The target is a secretion system C-terminal sorting domain-containing protein from the Bacteroidota/Chlorobiota group.

Target sequence: MTAEIAMEEAYRLRAYPNPVQQRATVELAVKERQEGQGRLYDVLGRRVATLHSGPLPAQELRRLRLDASATGLVSGTYFLRVTGEDFVATEQMTVVR

Starting nanobody, numbered sequentially along its chain: EVQLQASGGGLVQPGGSLRLSCAASGIIVKLNVMSWYRQAPGKQREVVATILDKRQTPYQDSVEGRFTISRDMAKNTVYLQMNSLKPEDTAVYFCNAEDQSHDFIEYWGQGTQVTVSS

Predicted structure:
């Protein structure tokens, strides 16, 4: 699910709801087309999921789904980390199961 | 082709300090998350510290406040400053890095022995 947006910032990353019980939406956009990765890490920094890998079109708001059950997440603190060619963005998420 | 080279281990008295380093060499690749693990005799390998970015550097509870992970992005090098060392910290220490572009590719360094004895 995507929508065109006008943006001045280099990237946009937002995840909700937080805390998440079953499903979260991760909104991601970049100003310039680039390759990108979105990965989820547990409280000790071990990778537990990949949400996106590949190109990100310019100025297009992408809504990714995170399903706690399908991903096997237990209650706890997680870090959503998105990397592009020239940026790293991290969001802390709490899973309540 | 990517090689992680770990160094800085040794024998130290309780209360002492060591600084481990781990540098990537060979073919230039972008490395994503980097971590230090350790394995004591008869135990499973465990994560000690991870650097997700400048602000998010989670630590195992037993080392928090004593160990500091840091990274030099230009050199693709990760460090572990270990202070107030205890006999319980005796282990082989390994560095780990995940490949930025490939989900299932990660790299391990050879281990470096840290021994803390009275």
């Amino acid at each position: 699910m995507t929508a065109e947006i006008a943006m001045e910032e280099a990237y946009r990353l937002r995840a909700y709801p937080n805390p998440v019980q079953q499903r979260a939406t991760v909104e991601l956009a970049v100003k310039e087309r680039q390759e990108g990765q979105g990965r989820l890490y547990d409280v000790l920094g071990r990778r537990v999921a990949t949400l996106h890998s590949g190109p990100l079109p310019a100025q297009e708001l992408r809504r990714l789904r995170l399903d706690a059950s399908a991903t096997g997440l237990v209650s706890g603190t997680y870090f959503l980390r998105v990397t592009g060619e020239d940026f790293v963005a991290t969001e802390q998420m709490t899973v309540v199961r | 082709e990517v090689q992680l080279q770990a160094s800085g281990g040794g024998l130290v008295q309780p209360g002492g300090s060591l600084r481990l380093s781990c540098a990537a060499s060979g073919i230039i690749v972008k490395l994503n998350v980097m971590s230090w693990y350790r394995q004591a005799p008869g135990k499973q390998r465990e994560v000690v510290a991870t650097i997700l970015d400048k602000r998010q550097t989670p630590y195992q509870d037993s080392v928090e406040g004593r160990f500091t992970i840091s990274r030099d992005m230009a050199k693709n090098t990760v460090y572990l400053q270990m202070n107030s060392l205890k006999p319980e910290d005796t282990a082989v220490y390994f560095c780990n890095a995940e490949d930025q572009s490939h989900d299932f590719i990660e790299y391990w360094g050879q281990g470096t022995q840290v021994t803390v004895s009275s």

All structures and outcomes here are computed predictions, and none has been checked by experiment.

## Step 1: Y59F

Would the Y59F variant be predicted to bind the target less well than the starting sequence? Yes, far less well. The binder's Tyr59, in CDR2, only grazes target Leu44, yet removing its hydroxyl leaves no reliable bound structure. So light a contact does not explain the loss, and the hydroxyl may instead support the nanobody's own shape. The starting design remains the parent sequence, the best so far and the base for each substitution.

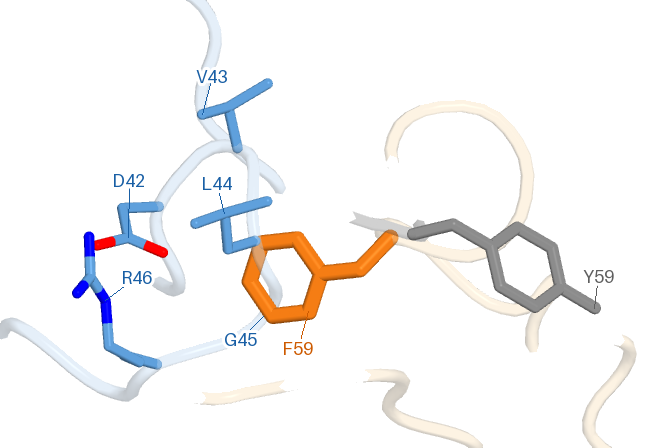
Y59F superposed on the parent near target Val43, Leu44 and Gly45, with the old side chain gray, the new one orange and target residues blue. Here and below, any dashes link polar atoms that lie close in one sampled model; some don't hold up in repeat predictions, and the text doesn't count them.

## Step 2: P58H

Is the P58H variant expected to be a poorer binder than the parent sequence? Yes, a much poorer one. The binder's Pro58, in CDR2, rests against Val43 and Leu44 in a target loop, whereas the histidine variant finds no dependable placement. A polar ring probably suits this greasy patch badly.

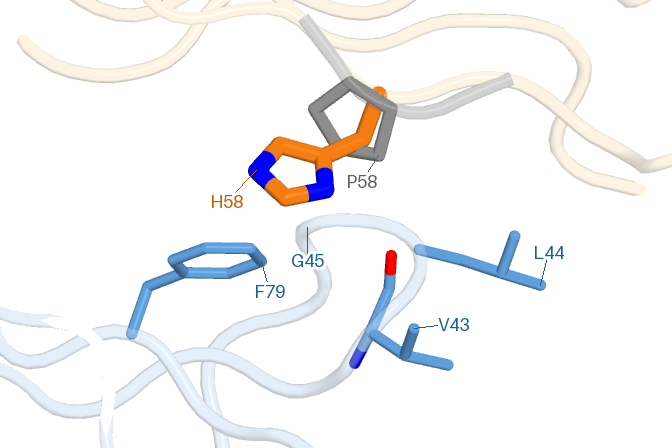
P58H superposed on the parent beside target Val43, Leu44 and Phe79.

## Step 3: D103A

Would D103A hurt the binder's predicted grip on the target? Yes, it would weaken it greatly. The binder's Asp103, in CDR3, forms salt bridges with target Arg39 and Arg47, hydrogen-bonds to Arg47 through its backbone, and both touches and hydrogen-bonds to target Thr50. With alanine, no convincing complex emerges, most likely because the negative charge between the two arginines is gone.

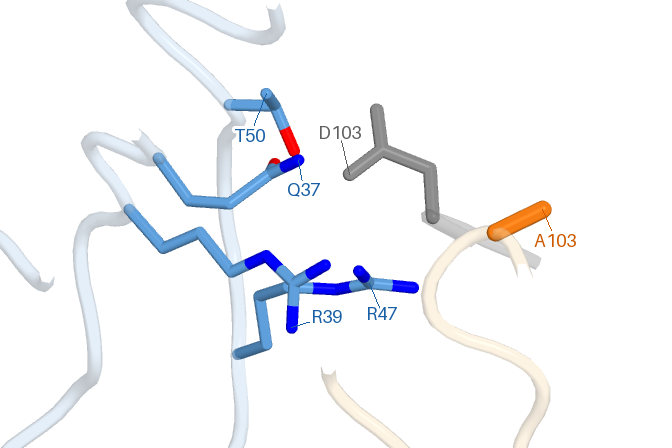
D103A superposed on the parent near target Arg39, Arg47 and Thr50.

## Step 4: L52V+Y59V

Which direction does predicted binding move with L52V+Y59V? Sharply downward. The binder's Leu52, in CDR2, lies against target Tyr41, Phe79 and Arg81, and its backbone hydrogen-bonds to Arg81. With valine both there and in place of Tyr59, the binder has no trustworthy position. Valine may be too short to fill the space leucine occupies, but the two substitutions cannot be judged separately.

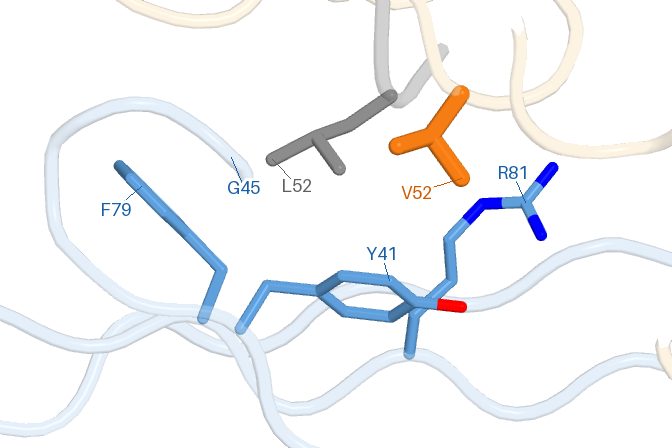
L52V superposed on the parent among target Tyr41, Phe79 and Arg81.

## Step 5: L52I

Does L52I bring about stronger predicted binding than that of the parent sequence? No, it weakens greatly. Isoleucine keeps the contacts with target Phe79 and Arg81 but trades Tyr41 for Gly45. Elsewhere, binder Lys30, Asn32 and Ser101 each lose a hydrogen bond, while binder Asp53 and Glu98 gain packing. The two side chains are equal in size, so shape seems to matter: branching next to the backbone may keep isoleucine from reaching Tyr41.

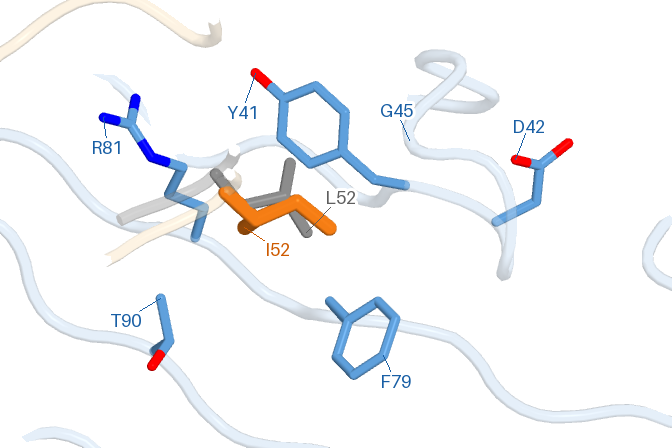
L52I among target Tyr41, Gly45, Phe79 and Arg81.

## Step 6: L52Y+Y59R

How would predicted binding shift if the binder took on L52Y+Y59R? It would likely weaken a great deal. No credible docking replaces the contacts of binder Leu52 and Tyr59. Tyrosine may crowd the site formed by target Tyr41, Phe79 and Arg81, while arginine puts a charge near target Leu44. Either could be responsible.

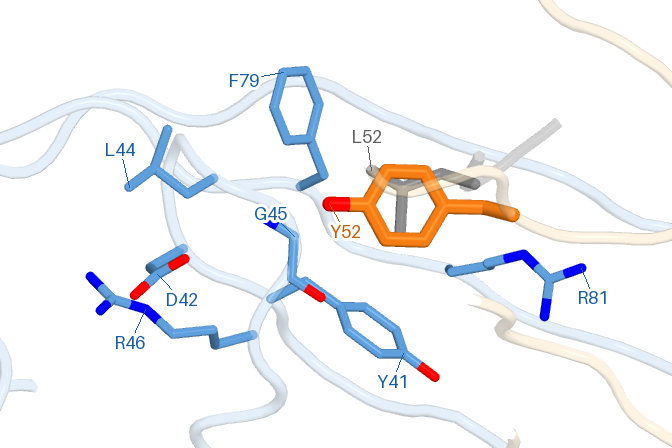
L52Y superposed on the parent near target Tyr41, Phe79 and Arg81.

## Step 7: D103Y

Would the D103Y variant be expected to bind less well than the parent sequence? Yes, far less well. Tyrosine can hydrogen-bond and stack against arginine, but it cannot reproduce the salt bridges from binder Asp103 to target Arg39 and Arg47, and the binding mode becomes uncertain. Since small and large neutral replacements both fare badly, charge is probably what counts.

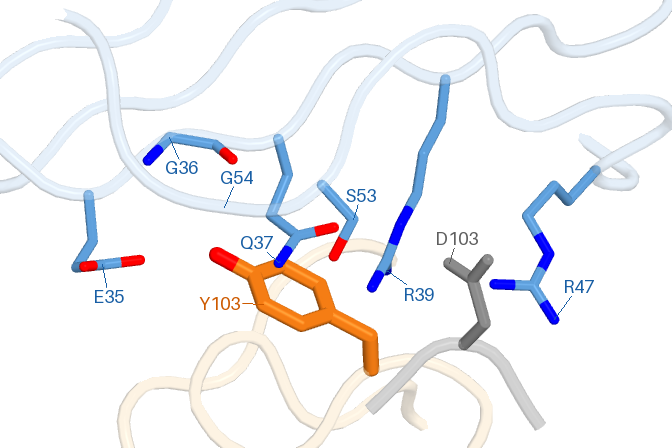
D103Y superposed on the parent near target Gln37, Arg39 and Arg47.

## Step 8: V33I

Is the V33I variant predicted to be a poorer binder than the parent sequence? Yes, by a wide margin. The binder's Val33, in CDR1, sits against target Tyr41 and Arg81. Isoleucine adds only one carbon, yet the variant has no well-defined place on the target, suggesting there is little room to spare.

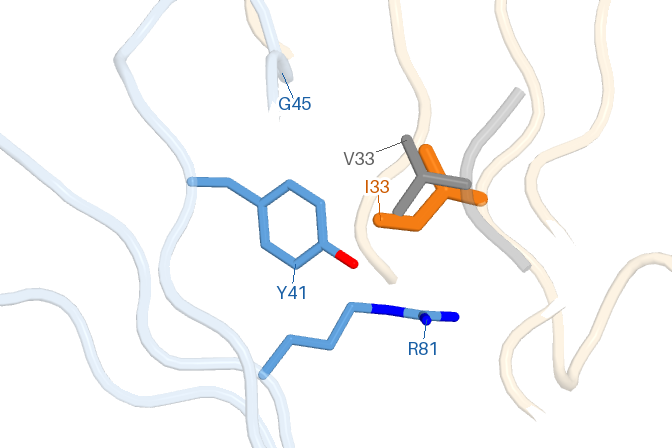
V33I beside target Tyr41, Gly45 and Arg81.

## Step 9: L31F

Would L31F hurt the binder's modelled grip on the target? No, it would improve it. The binder's Leu31, in CDR1, makes no lasting contact, whereas phenylalanine lies against target Asp86, Phe87 and Val88 and hydrogen-bonds to Arg81 through its backbone. The larger ring appears to cover a surface that leucine leaves unused.

Other contacts rearrange. Binder Lys30 and Asn32 lose hydrogen bonds, Gln100 switches its bond from target Arg39 to Arg81, and binder Asp53 and Glu98 gain packing on target Thr90 and Arg47, respectively. L31F is carried forward in the parent sequence.

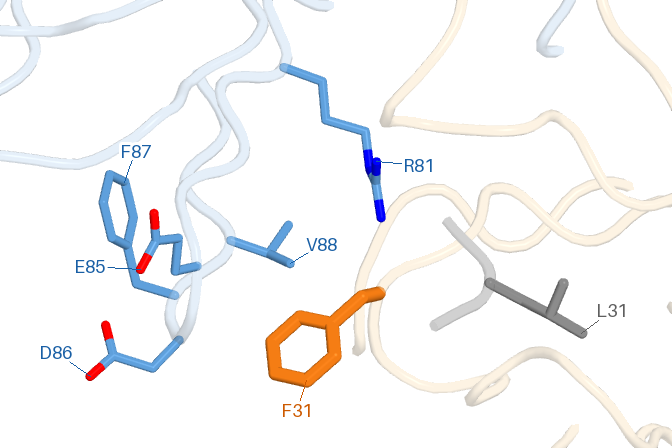
L31F, with the old binder superposed, near target Arg81, Asp86, Phe87 and Val88.

## Step 10: P58L

Which direction does predicted binding move with P58L? Upward. In the current parent, binder Pro58 touches target Val43, Leu44 and Phe79, and leucine keeps the same partners. Binder Lys30 gains a backbone hydrogen bond to target Arg81, while binder Asp53 stops packing against Thr90. A flexible nonpolar side chain may fit the patch more snugly than proline, without histidine's polarity. P58L joins L31F in the parent sequence.

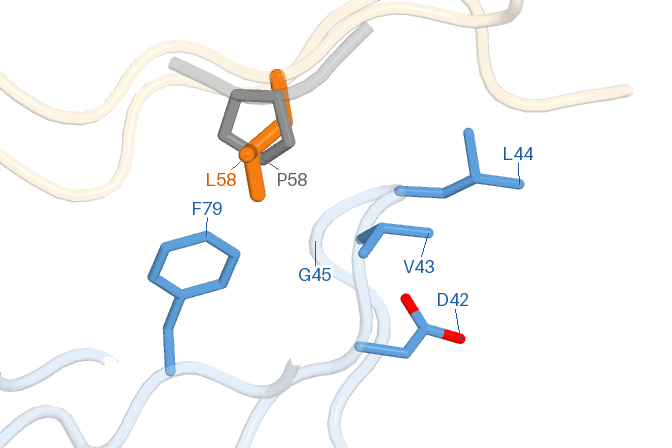
P58L beside target Val43, Leu44 and Phe79.

## Step 11: L52S

Does L52S bring about stronger predicted binding than that of the parent sequence? No, it falls steeply, and the complex is no longer modelled with confidence. Small, polar serine presumably cannot replace the binder's leucine against target Tyr41, Phe79 and Arg81. Together with L52I, this points to a need for both nonpolar bulk and a particular shape.

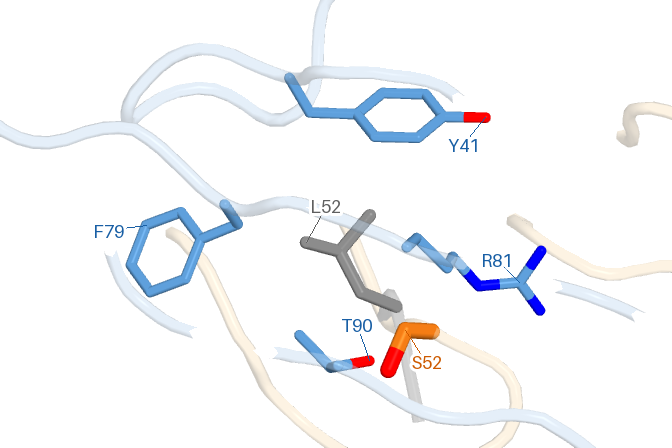
L52S superposed on the parent near target Tyr41, Phe79 and Arg81.

## Step 12: V33I+S101I

How would predicted binding shift if the binder took on V33I+S101I? It would likely weaken substantially. Binder Ile33 keeps valine's contacts with target Tyr41 and Arg81. In CDR3, Ser101 only brushes target Gln37, while Ile101 forms a backbone hydrogen bond to it. However, binder Lys30 loses its bond to Arg81, and Phe31 loses a contact with target Thr83. Given step 8, V33I may be unsettling CDR1, but the effect of S101I alone is unknown.

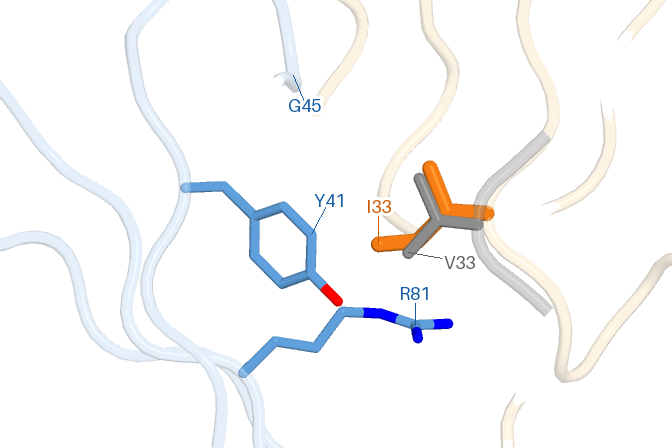
V33I near target Tyr41, Gly45 and Arg81.

## Step 13: D53I

Would the D53I variant be predicted to bind less well than the parent sequence? Yes, much less well. The binder's Asp53, in CDR2, hydrogen-bonds to Thr90 on a target strand. Isoleucine's side chain cannot do so, and no reliable arrangement of the pair is found. The polar bond may matter, as may aspartate's influence on the CDR2 turn.

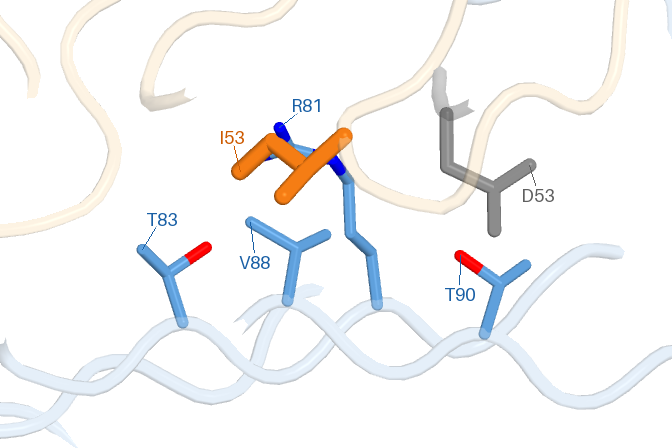
D53I superposed on the parent near target Arg81, Val88 and Thr90.

## Step 14: L58W

Is the L58W variant expected to be a poorer binder than the parent sequence? Yes, a far poorer one. Binder Leu58 nestles against target Val43, Leu44 and Phe79, but tryptophan leaves the docking unresolved. Being hydrophobic is apparently not enough, and the broad double ring is probably too big.

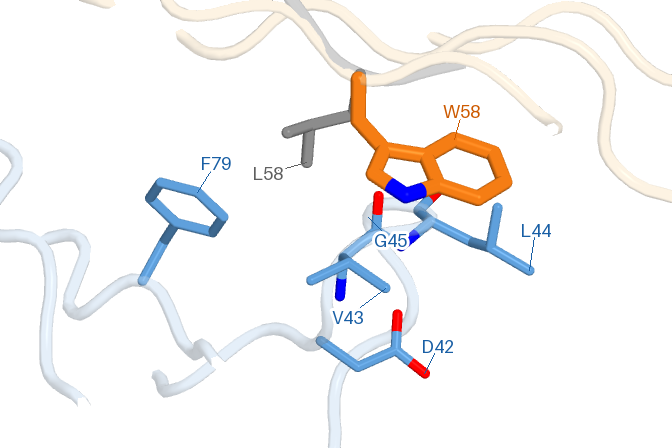
L58W superposed on the parent beside target Val43, Leu44 and Phe79.

## Step 15: D99S

Would D99S hurt the binder's predicted grip on the target? Yes, it would weaken it severely. The backbone of binder Asp99, in CDR3, hydrogen-bonds to target Arg39, whereas serine holds no stable contact and the binder shifts. Binder Asn32 and Asp53 gain bonds to target Arg81, and binder Phe104 meets Gln37. Meanwhile, binder Lys30 loses Arg81, and Phe31 loses target Thr83 and Asp86. Serine has the same backbone atoms, so aspartate's side chain may help by holding CDR3 in shape.

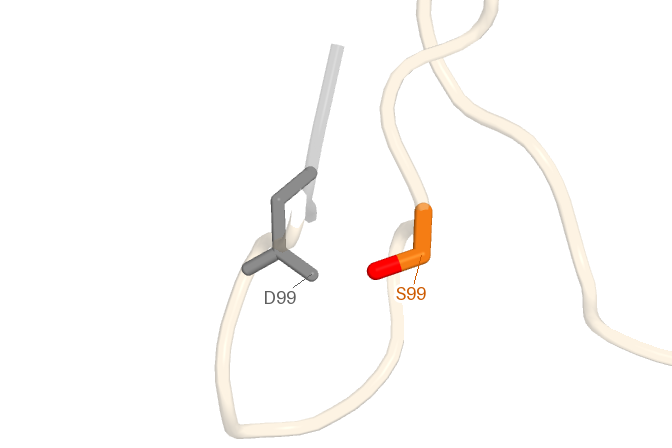
D99S, with the old binder superposed and no target residue close enough to draw.

## Step 16: L58N

Which direction does predicted binding move with L58N? Steeply downward. Asparagine is close to leucine in size, but in place of binder Leu58 it yields no believable complex. Its polar amide probably matches target Val43, Leu44 and Phe79 poorly, echoing histidine at this position.

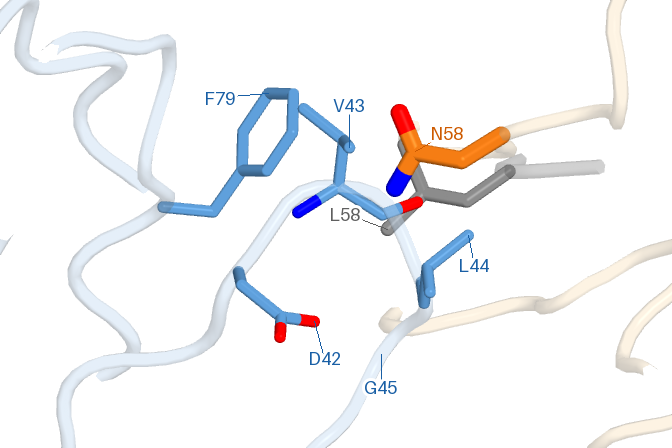
L58N beside target Val43, Leu44 and Phe79.

## Step 17: Q56T+H102S

Does Q56T+H102S bring about stronger predicted binding than that of the parent sequence? Yes, stronger binding is expected. In the binder's CDR2, Thr56 leans on target Phe79, as Gln56 does in the parent. In CDR3, Ser102 makes only glancing contact with target Arg39, like the histidine it replaces. These unchanged contacts do not explain the gain, and neither substitution can be credited alone. Both are kept.

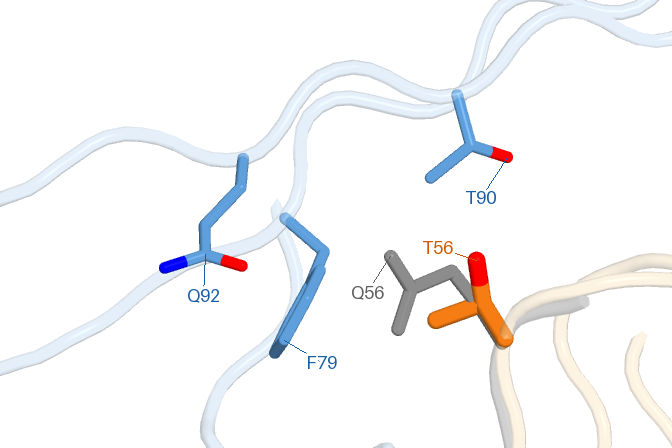
Q56T near target Phe79, Thr90 and Gln92.

## What the target wants

The best design carries L31F+Q56T+P58L+H102S. Its interface is modelled with confidence, and it is predicted to bind far better than the starting nanobody.

Final sequence: EVQLQASGGGLVQPGGSLRLSCAASGIIVKFNVMSWYRQAPGKQREVVATILDKRTTLYQDSVEGRFTISRDMAKNTVYLQMNSLKPEDTAVYFCNAEDQSSDFIEYWGQGTQVTVSS

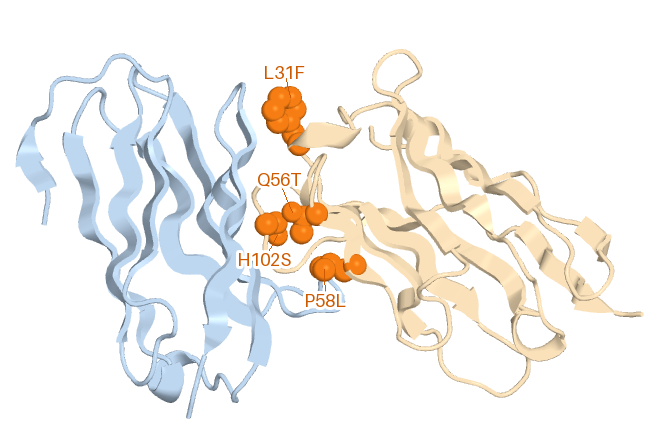
The final complex, with the target pale blue, the binder pale orange and side chains that differ from the start shown as orange spheres.

The predictions favor closely fitted nonpolar side chains across CDR1 and CDR2. Binder Phe31 covers target Thr83, Asp86, Phe87 and Val88. Binder Val33 and Leu52 meet target Tyr41 and Arg81, with Leu52 also reaching Phe79. At binder position 58, medium-sized, nonpolar leucine does best against target Val43, Leu44 and Phe79, and binder Thr56 also touches Phe79.

They also favor an acidic CDR3 facing target Arg39 and Arg47. Binder Glu98 and Asp103 each form salt bridges with both, though only Asp103 is tested by substitution, and binder Asp99 seems to steady the loop. In CDR2, Asp53 hydrogen-bonds to target Thr90, and the binder's Thr50, also untested, bonds to the backbone of target Leu44.

The predictions argue against removing the binder's aspartates at 53, 99 or 103, putting polar or oversized residues at 58, or replacing Leu52. Even conservative substitutions such as V33I, L52I and Y59F are predicted to be costly, the last at a position that scarcely meets the target.